# Reading an antibody interface on TnpV, swap by swap

A tyrosine on a helix of the target, the TnpV protein from Oscillospiraceae, stood out at this site: the starting antibody Fv both pressed aromatic rings against it and hydrogen-bonded to it. All structures and changes in binding described here were predicted by computation, and none was measured in an experiment.

Target sequence: MIIRSKDKVQAGGKNKPVWVLDTDALTVTYNTPDADPSVTTFSSDHIKYHLHYSAEYRPTRLKKLVNDGTILGYLTELDRSVAEAIERQVGKMLENDVEYIRAVAVRDLAKARGLENMDRLIAREPVYEAMVYV

Starting Fv: VH: QVQLQQSGPRLVRPSQTLSLTCAISGDSVNKWFIQWSWIRQSPSRGLEWLGRTLYDSTFKNDYAVSVKSRITVNPDTSRNQFTLQLNSVTPEDTALYYCARSNPPQDPGAFDYWGQGTLVTVSS VL: QSALTQPASVSGSPGQSITISCTGTSSDIGGYGYVSWYQQHPDKAPKVLLYDVSKRPSGVSSRFSGSKSGNTASLTISGLQAEDQADYHCSSYVGPLFIVFGGGTKLTVL

Folding the sequences together gives this model.
Amino acid sequence: MIIRSKDKVQAGGKNKPVWVLDTDALTVTYNTPDADPSVTTFSSDHIKYHLHYSAEYRPTRLKKLVNDGTILGYLTELDRSVAEAIERQVGKMLENDVEYIRAVAVRDLAKARGLENMDRLIAREPVYEAMVYV
Amino acid sequence: QVQLQQSGPRLVRPSQTLSLTCAISGDSVNKWFIQWSWIRQSPSRGLEWLGRTLYDSTFKNDYAVSVKSRITVNPDTSRNQFTLQLNSVTPEDTALYYCARSNPPQDPGAFDYWGQGTLVTVSS
Amino acid sequence: QSALTQPASVSGSPGQSITISCTGTSSDIGGYGYVSWYQQHPDKAPKVLLYDVSKRPSGVSSRFSGSKSGNTASLTISGLQAEDQADYHCSSYVGPLFIVFGGGTKLTVL
């Protein structure tokens, strides 16, 4: 899905949208009259899932963010805050994960890494419900 | 609106492969965020989740630990269906098999649509 | 993986309220786990009654309510009716992809 801002800028004899969001490529493009477009690409699962969720269930809000010129700041802050929330939740889970603690204590690093990966998947779910699927 | 129609053989011999199909109408097997699961029910073990497929640009599969070595779930976008393949069956695999849909972003932890069920007997 | 513990049977008279318990661990019900409840009549597929502990899908009677405390979730059925006679199953997430079910509870309406 490609969303173009209503505001235009004159570049090379053409009117171009100031902001373009591509929810499939995960890109935000900023067009200016005197420079090449600035393209920001997101790579996180939570931005990918949030953009697809927003396109399906919140398309009007997504269009407003693009038209207001706030989409890049919105996605950048979301990307950071979701990552921080996941790390906090994982930390809480690992300090109470008896099997993880045992694996570290006996230096079974492959098992410890597998248990941490499982806890990370578990921690992600409530964070996504609160911050990504909104 | 959404309907899940199951098909497949009801009798399978030990050591063979159990294969079931779930045809989807009113939704798409490659709909983002929708999870397509197989669940079985037996008198001794009750309901047991076996595995699922989901689409997030590619199909990703996850399986219950108890069957992970023997199970495959195959989505098919051209036929709008998904299949269960369970290898090396024993009489312990005799059960009523269901396919089911879940939509975690909207209804986390819920299977909102179920197939009609297929009783599979594993016997010689 | 982890089985949730439900009573094998419960009974009640029409018009009364009953509660069915579902006990797990800190890794499922006691932790993050989303709790769901299903009603299953004989020879029918399960039908979701509640999800996310207490939320009712459209078309489910307000006589069905849910709660969670610690590692135990509860389904309460008020104003019992003969049609409530069925098996009831609880479930919980253990991580994003793993779901465990209780053993089921047979409700008899006397």

Binder residues are marked HC for the heavy chain or LC for the light chain, and numbering runs sequentially along each chain rather than following an antibody scheme. Each variant was made from, and compared with, the best design so far, called the template.

That tyrosine, target Tyr49, belonged to a largely aromatic patch with Lys48, His52, Tyr53 and Tyr133, which HC Trp32 and HC Phe33 covered between them. HC Asp56 supplied the hydrogen bond and also paired with target Lys48. The light chain lay along a helical stretch running from target Met118 to Glu129.

## The CDR3 loops and their neighbours

The first variant combined HC Gln106Glu with LC Pro96Phe, and its predicted binding was far weaker. In the template, HC Gln106 hydrogen-bonded to target Tyr53 and rested on Tyr57, while LC Pro96 lay against target Glu125. The variant could not be placed reliably, so either the new charge or the bulky ring may have been responsible.

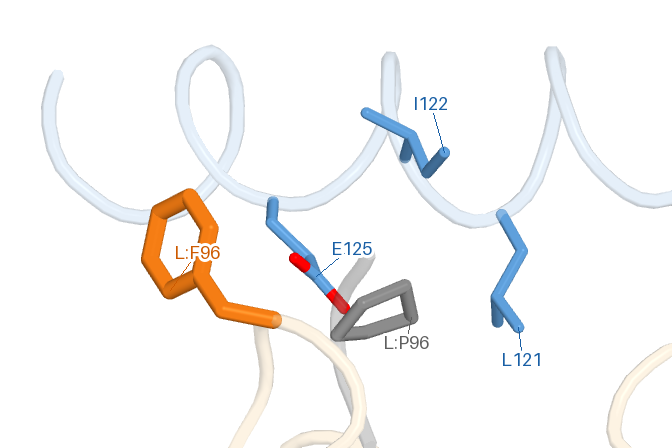
LC Pro96Phe is shown with the old side chain in gray, the new one in orange, and target Leu121, Ile122 and Glu125 in blue. In every panel, a dashed line is a polar contact in that particular model; only those that persist from model to model count as bonds in the text.

HC Gln106Lys, made alone, left predicted binding about the same and was not kept. Lysine lost the hydrogen bond to target Tyr53 but still lay against Tyr57. Its methylene groups can cover an aromatic face much as glutamine's do, which suggests that the hydrogen bond was dispensable.

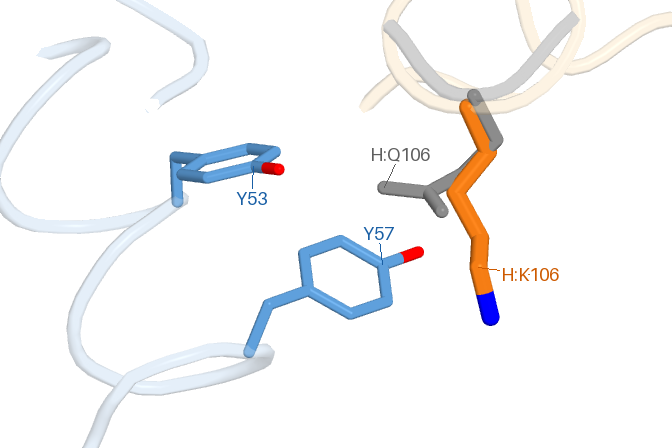
HC Gln106Lys is shown beside target Tyr53 and Tyr57.

With HC Pro104Tyr and LC Pro96Ile together, the modelled interface deteriorated sharply. HC Pro104 had only grazed target Glu129, and LC Pro96 had leaned on target Glu125. No dependable arrangement emerged for the replacements. Proline restricts the backbone, so removing it from both CDR3 loops may have cost shape as well as contact.

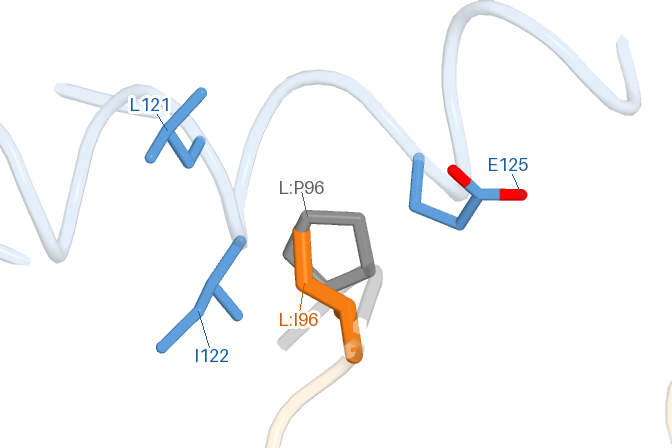
LC Pro96Ile appears with target Leu121, Ile122 and Glu125.

Pairing HC Pro105Leu with LC Pro96Tyr gave a much poorer predicted binder. The ring of HC Pro105 had sat against target Tyr53 and Tyr133, the kind of aromatic surface that often suits proline. LC Pro96, beside target Glu125, changed at the same time, and the variant's position was too uncertain to apportion the loss.

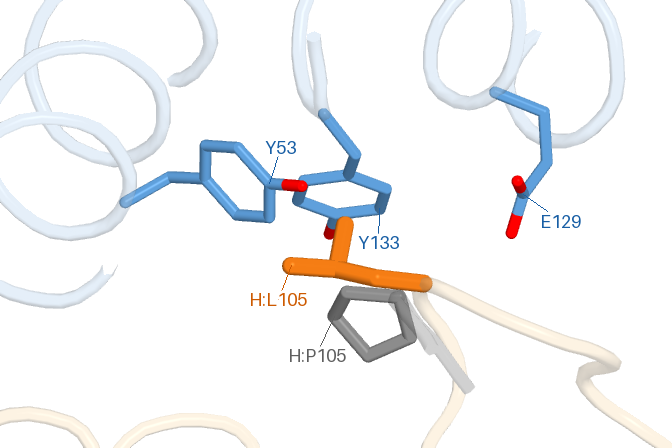
HC Pro105Leu is overlaid on the template's pose, near target Tyr53, Glu129 and Tyr133.

In CDR-L1, LC Tyr32His with LC Tyr34Thr came out level by the score, and the template stayed. LC residue 32 traded packing on target Pro126 for a hydrogen bond to Gln89, while the short LC Thr34 gave up the tyrosine's contact with target Glu129. Gain and loss may have cancelled, or neither tyrosine contributed much.

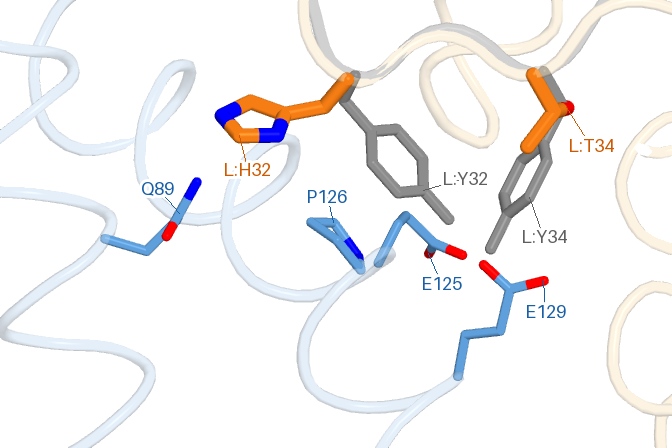
LC Tyr32His and LC Tyr34Thr are drawn with target Gln89, Glu125, Pro126 and Glu129.

The variant carrying HC Lys31Thr and LC Tyr32Lys was far inferior by the score. It removed the salt bridge from HC Lys31 to target Glu56, along with the ring that had lain on target Pro126. Losing the charge pair is a plausible cause, but that swap was not isolated and the new contacts could not be established.

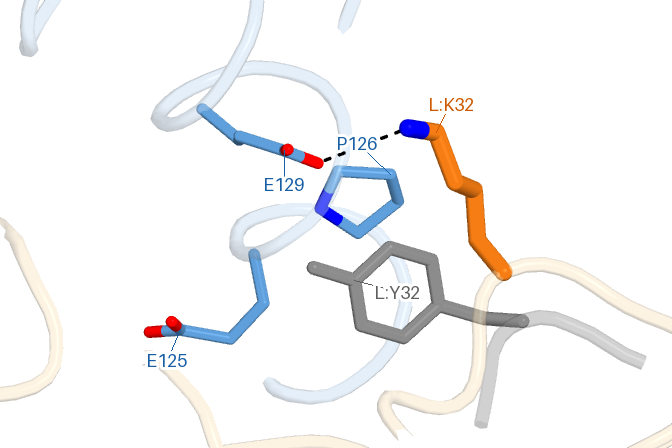
LC Tyr32Lys is shown near target Glu125, Pro126 and Glu129.

LC Phe98Val on its own made predicted binding much weaker. The phenylalanine had rested against target Met118, whose flexible, sulfur-containing side chain is a good partner for an aromatic ring. Valine was probably too short to fill that role, although the variant yielded no trustworthy complex to confirm it.

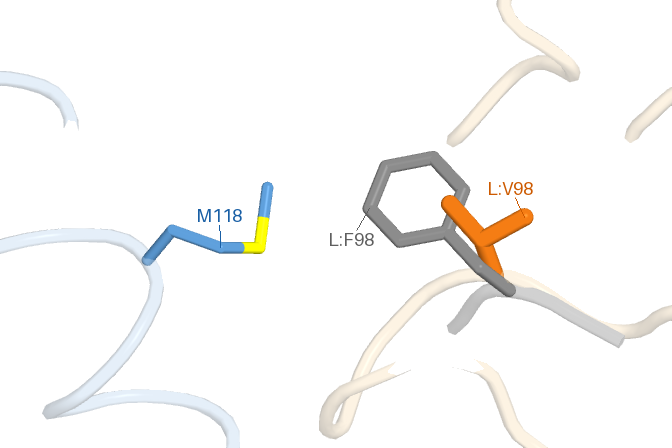
LC Phe98Val is overlaid on the template's pose beside target Met118.

After the single swap HC Gln106Tyr, the modelled interface deteriorated severely. Glutamine's contacts with target Tyr53 and Tyr57 gave way to no clearly defined binding position. Since lysine had been tolerated, this spot seemed to accept a slender, flexible chain more readily than a broad, rigid ring.

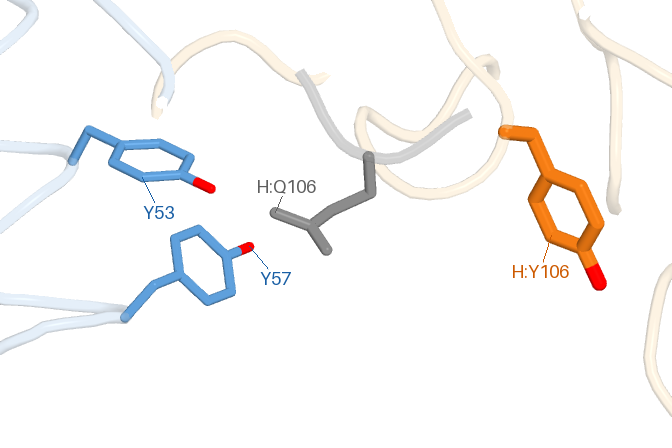
HC Gln106Tyr is superimposed on the template's pose with target Tyr53 and Tyr57.

HC Pro105Ile with LC Tyr93Arg produced a far poorer predicted binder. The proline had fitted against target Tyr53 and Tyr133, whereas LC Tyr93 had only brushed target Glu125. Arginine might in principle pair with that glutamate, but the complex was too uncertain to show this or to separate the swaps. The starting design remained the template.

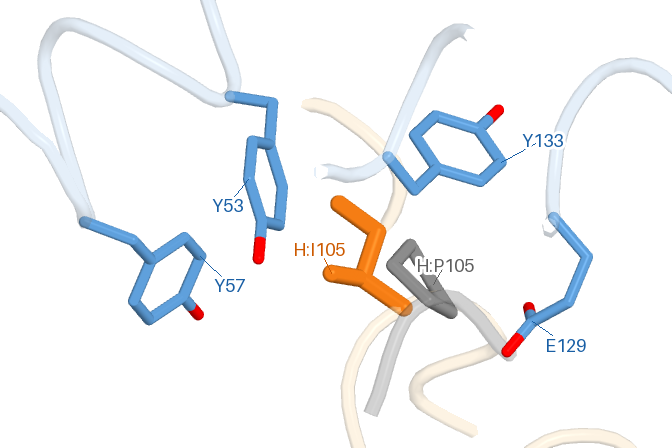
HC Pro105Ile appears among target Tyr53, Tyr57, Glu129 and Tyr133.

## The edge of CDR-H3 and the light-chain face

HC Asp107Gln strengthened predicted binding, and this variant became the template. Neither the old nor the new side chain held a lasting contact with the target, so direct contacts did not explain the gain. Elsewhere, LC Tyr93 settled against target Glu125. Removing a negative charge may have helped on approach to an acidic stretch of the target, or may have altered the loop's shape.

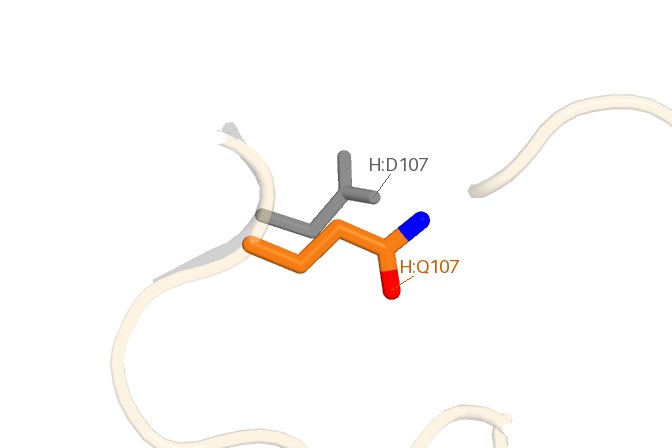
HC Asp107Gln is shown with no target residue near enough to draw.

LC Tyr32Phe made no appreciable difference to the score and was set aside. In the new template, LC Tyr32 touched and hydrogen-bonded to target Gln89. Phenylalanine, lacking the hydroxyl, lay on target Met93 and Pro126 instead, and LC Tyr93 lost its packing on target Glu125. Polar and nonpolar contacts appeared roughly interchangeable at LC position 32.

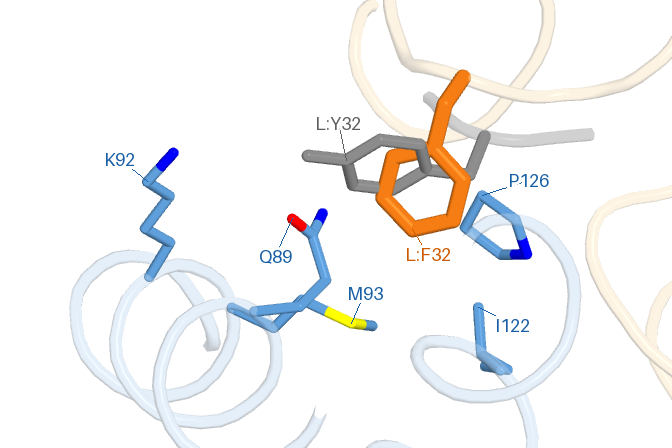
LC Tyr32Phe is drawn with target Gln89, Lys92, Met93, Ile122 and Pro126.

With LC Val94Phe, predicted binding was essentially unchanged, and valine stayed. The valine had nestled against target Ile122, which the larger ring only skimmed. Meanwhile LC Tyr34 gained packing on target Glu129 and LC Pro96 on target Leu121, so the added bulk seemed to redistribute contact without a net benefit.

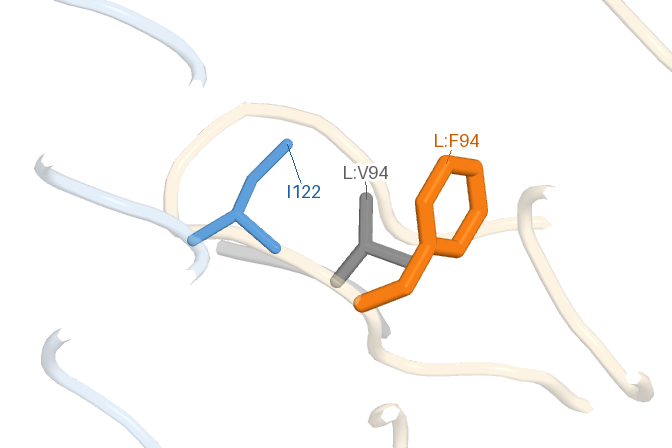
LC Val94Phe is shown next to target Ile122.

LC Tyr34Arg improved the modelled interface and was carried into the template. The tyrosine had made only glancing contact with target Glu125, Pro126 and Glu129, whereas arginine formed a salt bridge with Glu129. A long, positive side chain suits this acidic part of the helix, and the pairing apparently outweighed the loss of LC Tyr93's packing on target Glu125.

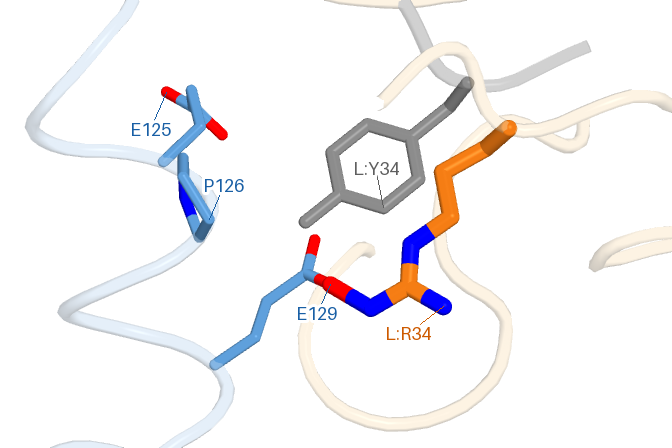
LC Tyr34Arg appears with target Glu125, Pro126 and Glu129.

## Charged positions and the heavy-chain loops

HC Gln106Lys, tried on this template, was about equal by the score and was not adopted. Glutamine here simply lay against target Tyr57, and lysine did the same. LC Tyr93 regained its contact with target Glu125, but the lysine's charge came near target Arg58, and repulsion may have offset any benefit.

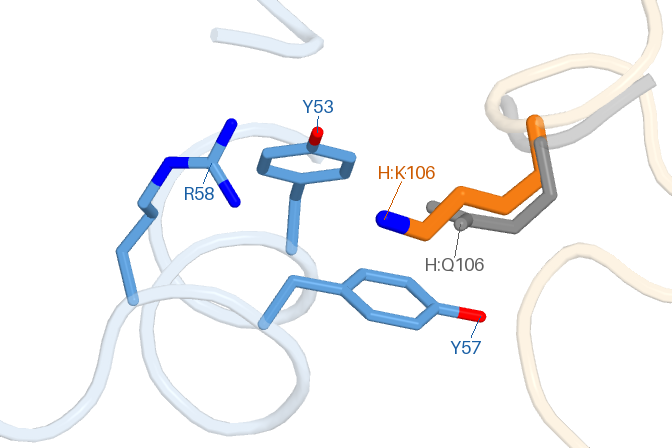
HC Gln106Lys is drawn with target Tyr53, Tyr57 and Arg58.

The swap LC Arg34Lys gave an equivalent predicted binder, so arginine was retained. Lysine preserved the salt bridge with target Glu129. This suggested that a positive charge within reach of the glutamate mattered more than arginine's particular geometry.

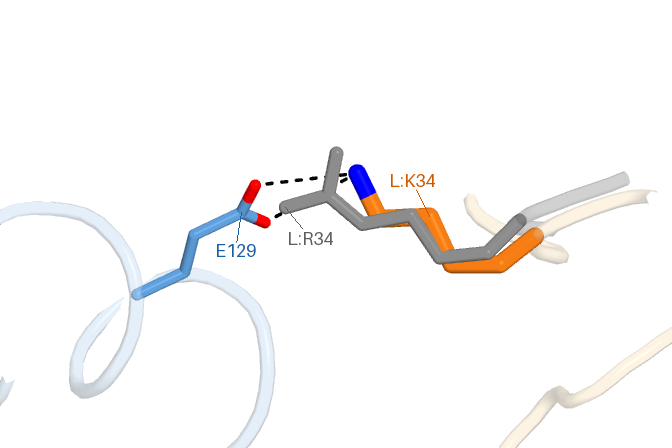
LC Arg34Lys is shown beside target Glu129.

When HC Lys31Arg was combined with LC Arg34Gly, predicted binding was weaker, and both swaps were dropped. HC Arg31 maintained the salt bridge with target Glu56, but glycine had no side chain to offer target Glu129. The lost light-chain pairing is the likelier cause, though neither swap was tested alone.

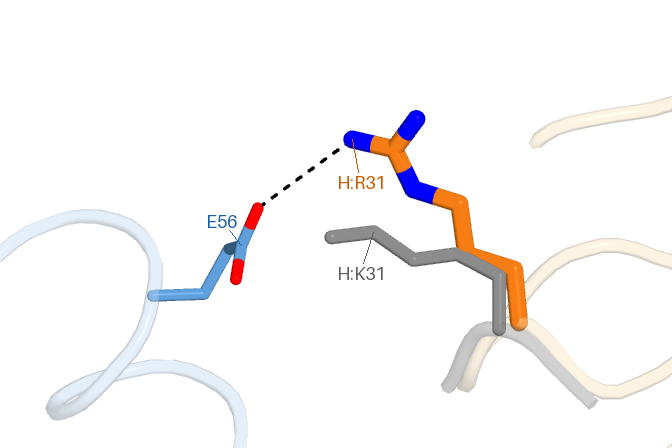
HC Lys31Arg is shown beside target Glu56.

HC Phe59Trp together with HC Gln106Lys was superior by the score, and both entered the template. HC residue 59, in CDR-H2, had no persistent target contact before or after. HC Lys106 lay on target Tyr57 as glutamine had, and LC Tyr93 returned to target Glu125. The lysine swap alone had produced those same contacts without a gain, which points to the tryptophan or to the combination. The contacts did not reveal how it helped.

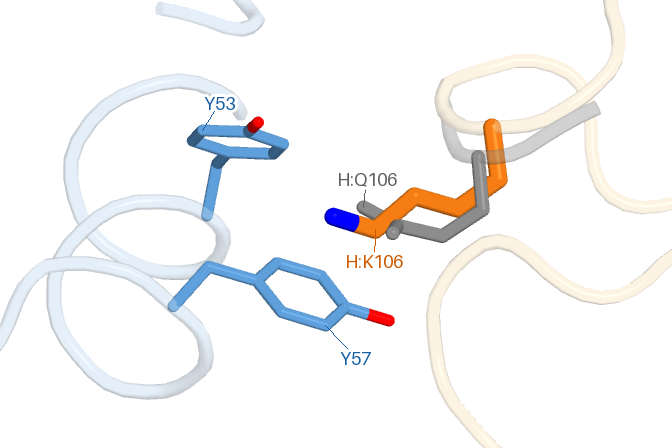
HC Gln106Lys appears with target Tyr53 and Tyr57.

## The interface as a whole

That last variant was the best design overall, carrying HC Phe59Trp, HC Gln106Lys, HC Asp107Gln and LC Tyr34Arg. It was a far better predicted binder than the starting Fv, although its interface was modelled with only moderate confidence.

Final Fv: VH: QVQLQQSGPRLVRPSQTLSLTCAISGDSVNKWFIQWSWIRQSPSRGLEWLGRTLYDSTWKNDYAVSVKSRITVNPDTSRNQFTLQLNSVTPEDTALYYCARSNPPKQPGAFDYWGQGTLVTVSS VL: QSALTQPASVSGSPGQSITISCTGTSSDIGGYGRVSWYQQHPDKAPKVLLYDVSKRPSGVSSRFSGSKSGNTASLTISGLQAEDQADYHCSSYVGPLFIVFGGGTKLTVL

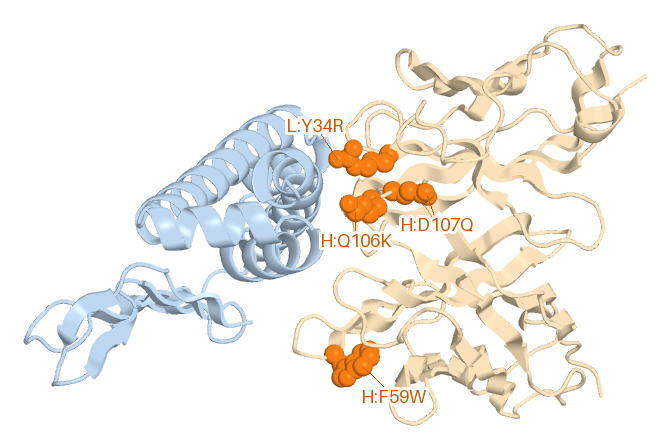
The whole final complex is shown with the target in pale blue, the binder in pale orange, and side chains that differ from the start as orange spheres.

On the heavy-chain side, the predictions favored a design with HC Trp32, Phe33 and Pro105 over the target's aromatic patch, and HC Asp56 bonded to target Lys48 and Tyr49. Of these binder residues only the proline was varied, so the case for the others rests on contacts alone. Either lysine or arginine at HC 31 could pair with target Glu56. HC 106 suited a slim, flexible glutamine or lysine against target Tyr57. Away from direct contact, glutamine was preferred to aspartate at HC 107, and tryptophan at HC 59 was favored in company with HC Lys106.

On the light-chain side, the predictions favored arginine or lysine at LC 34 to pair with target Glu129, and phenylalanine at LC 98 against target Met118 and Ile122. LC Tyr93 packed and hydrogen-bonded at target Glu125, and valine sufficed at LC 94. LC 32 tolerated tyrosine, phenylalanine or, in a paired swap, histidine. Like charges remained close between HC Lys60 and target Lys48, and between LC Asp52 and target Glu129, and relieving them went untested.

The clearest things to avoid, by these predictions, were a bulky ring like tyrosine at HC 106 and a small side chain like valine at LC 98. Every variant that replaced HC Pro104, HC Pro105 or LC Pro96, or removed the charge at HC 31, also fared far worse, though always alongside a second swap. The predictions therefore favored leaving the loop prolines and the aromatic packing in place while meeting target Glu56 and Glu129 with long, positive side chains.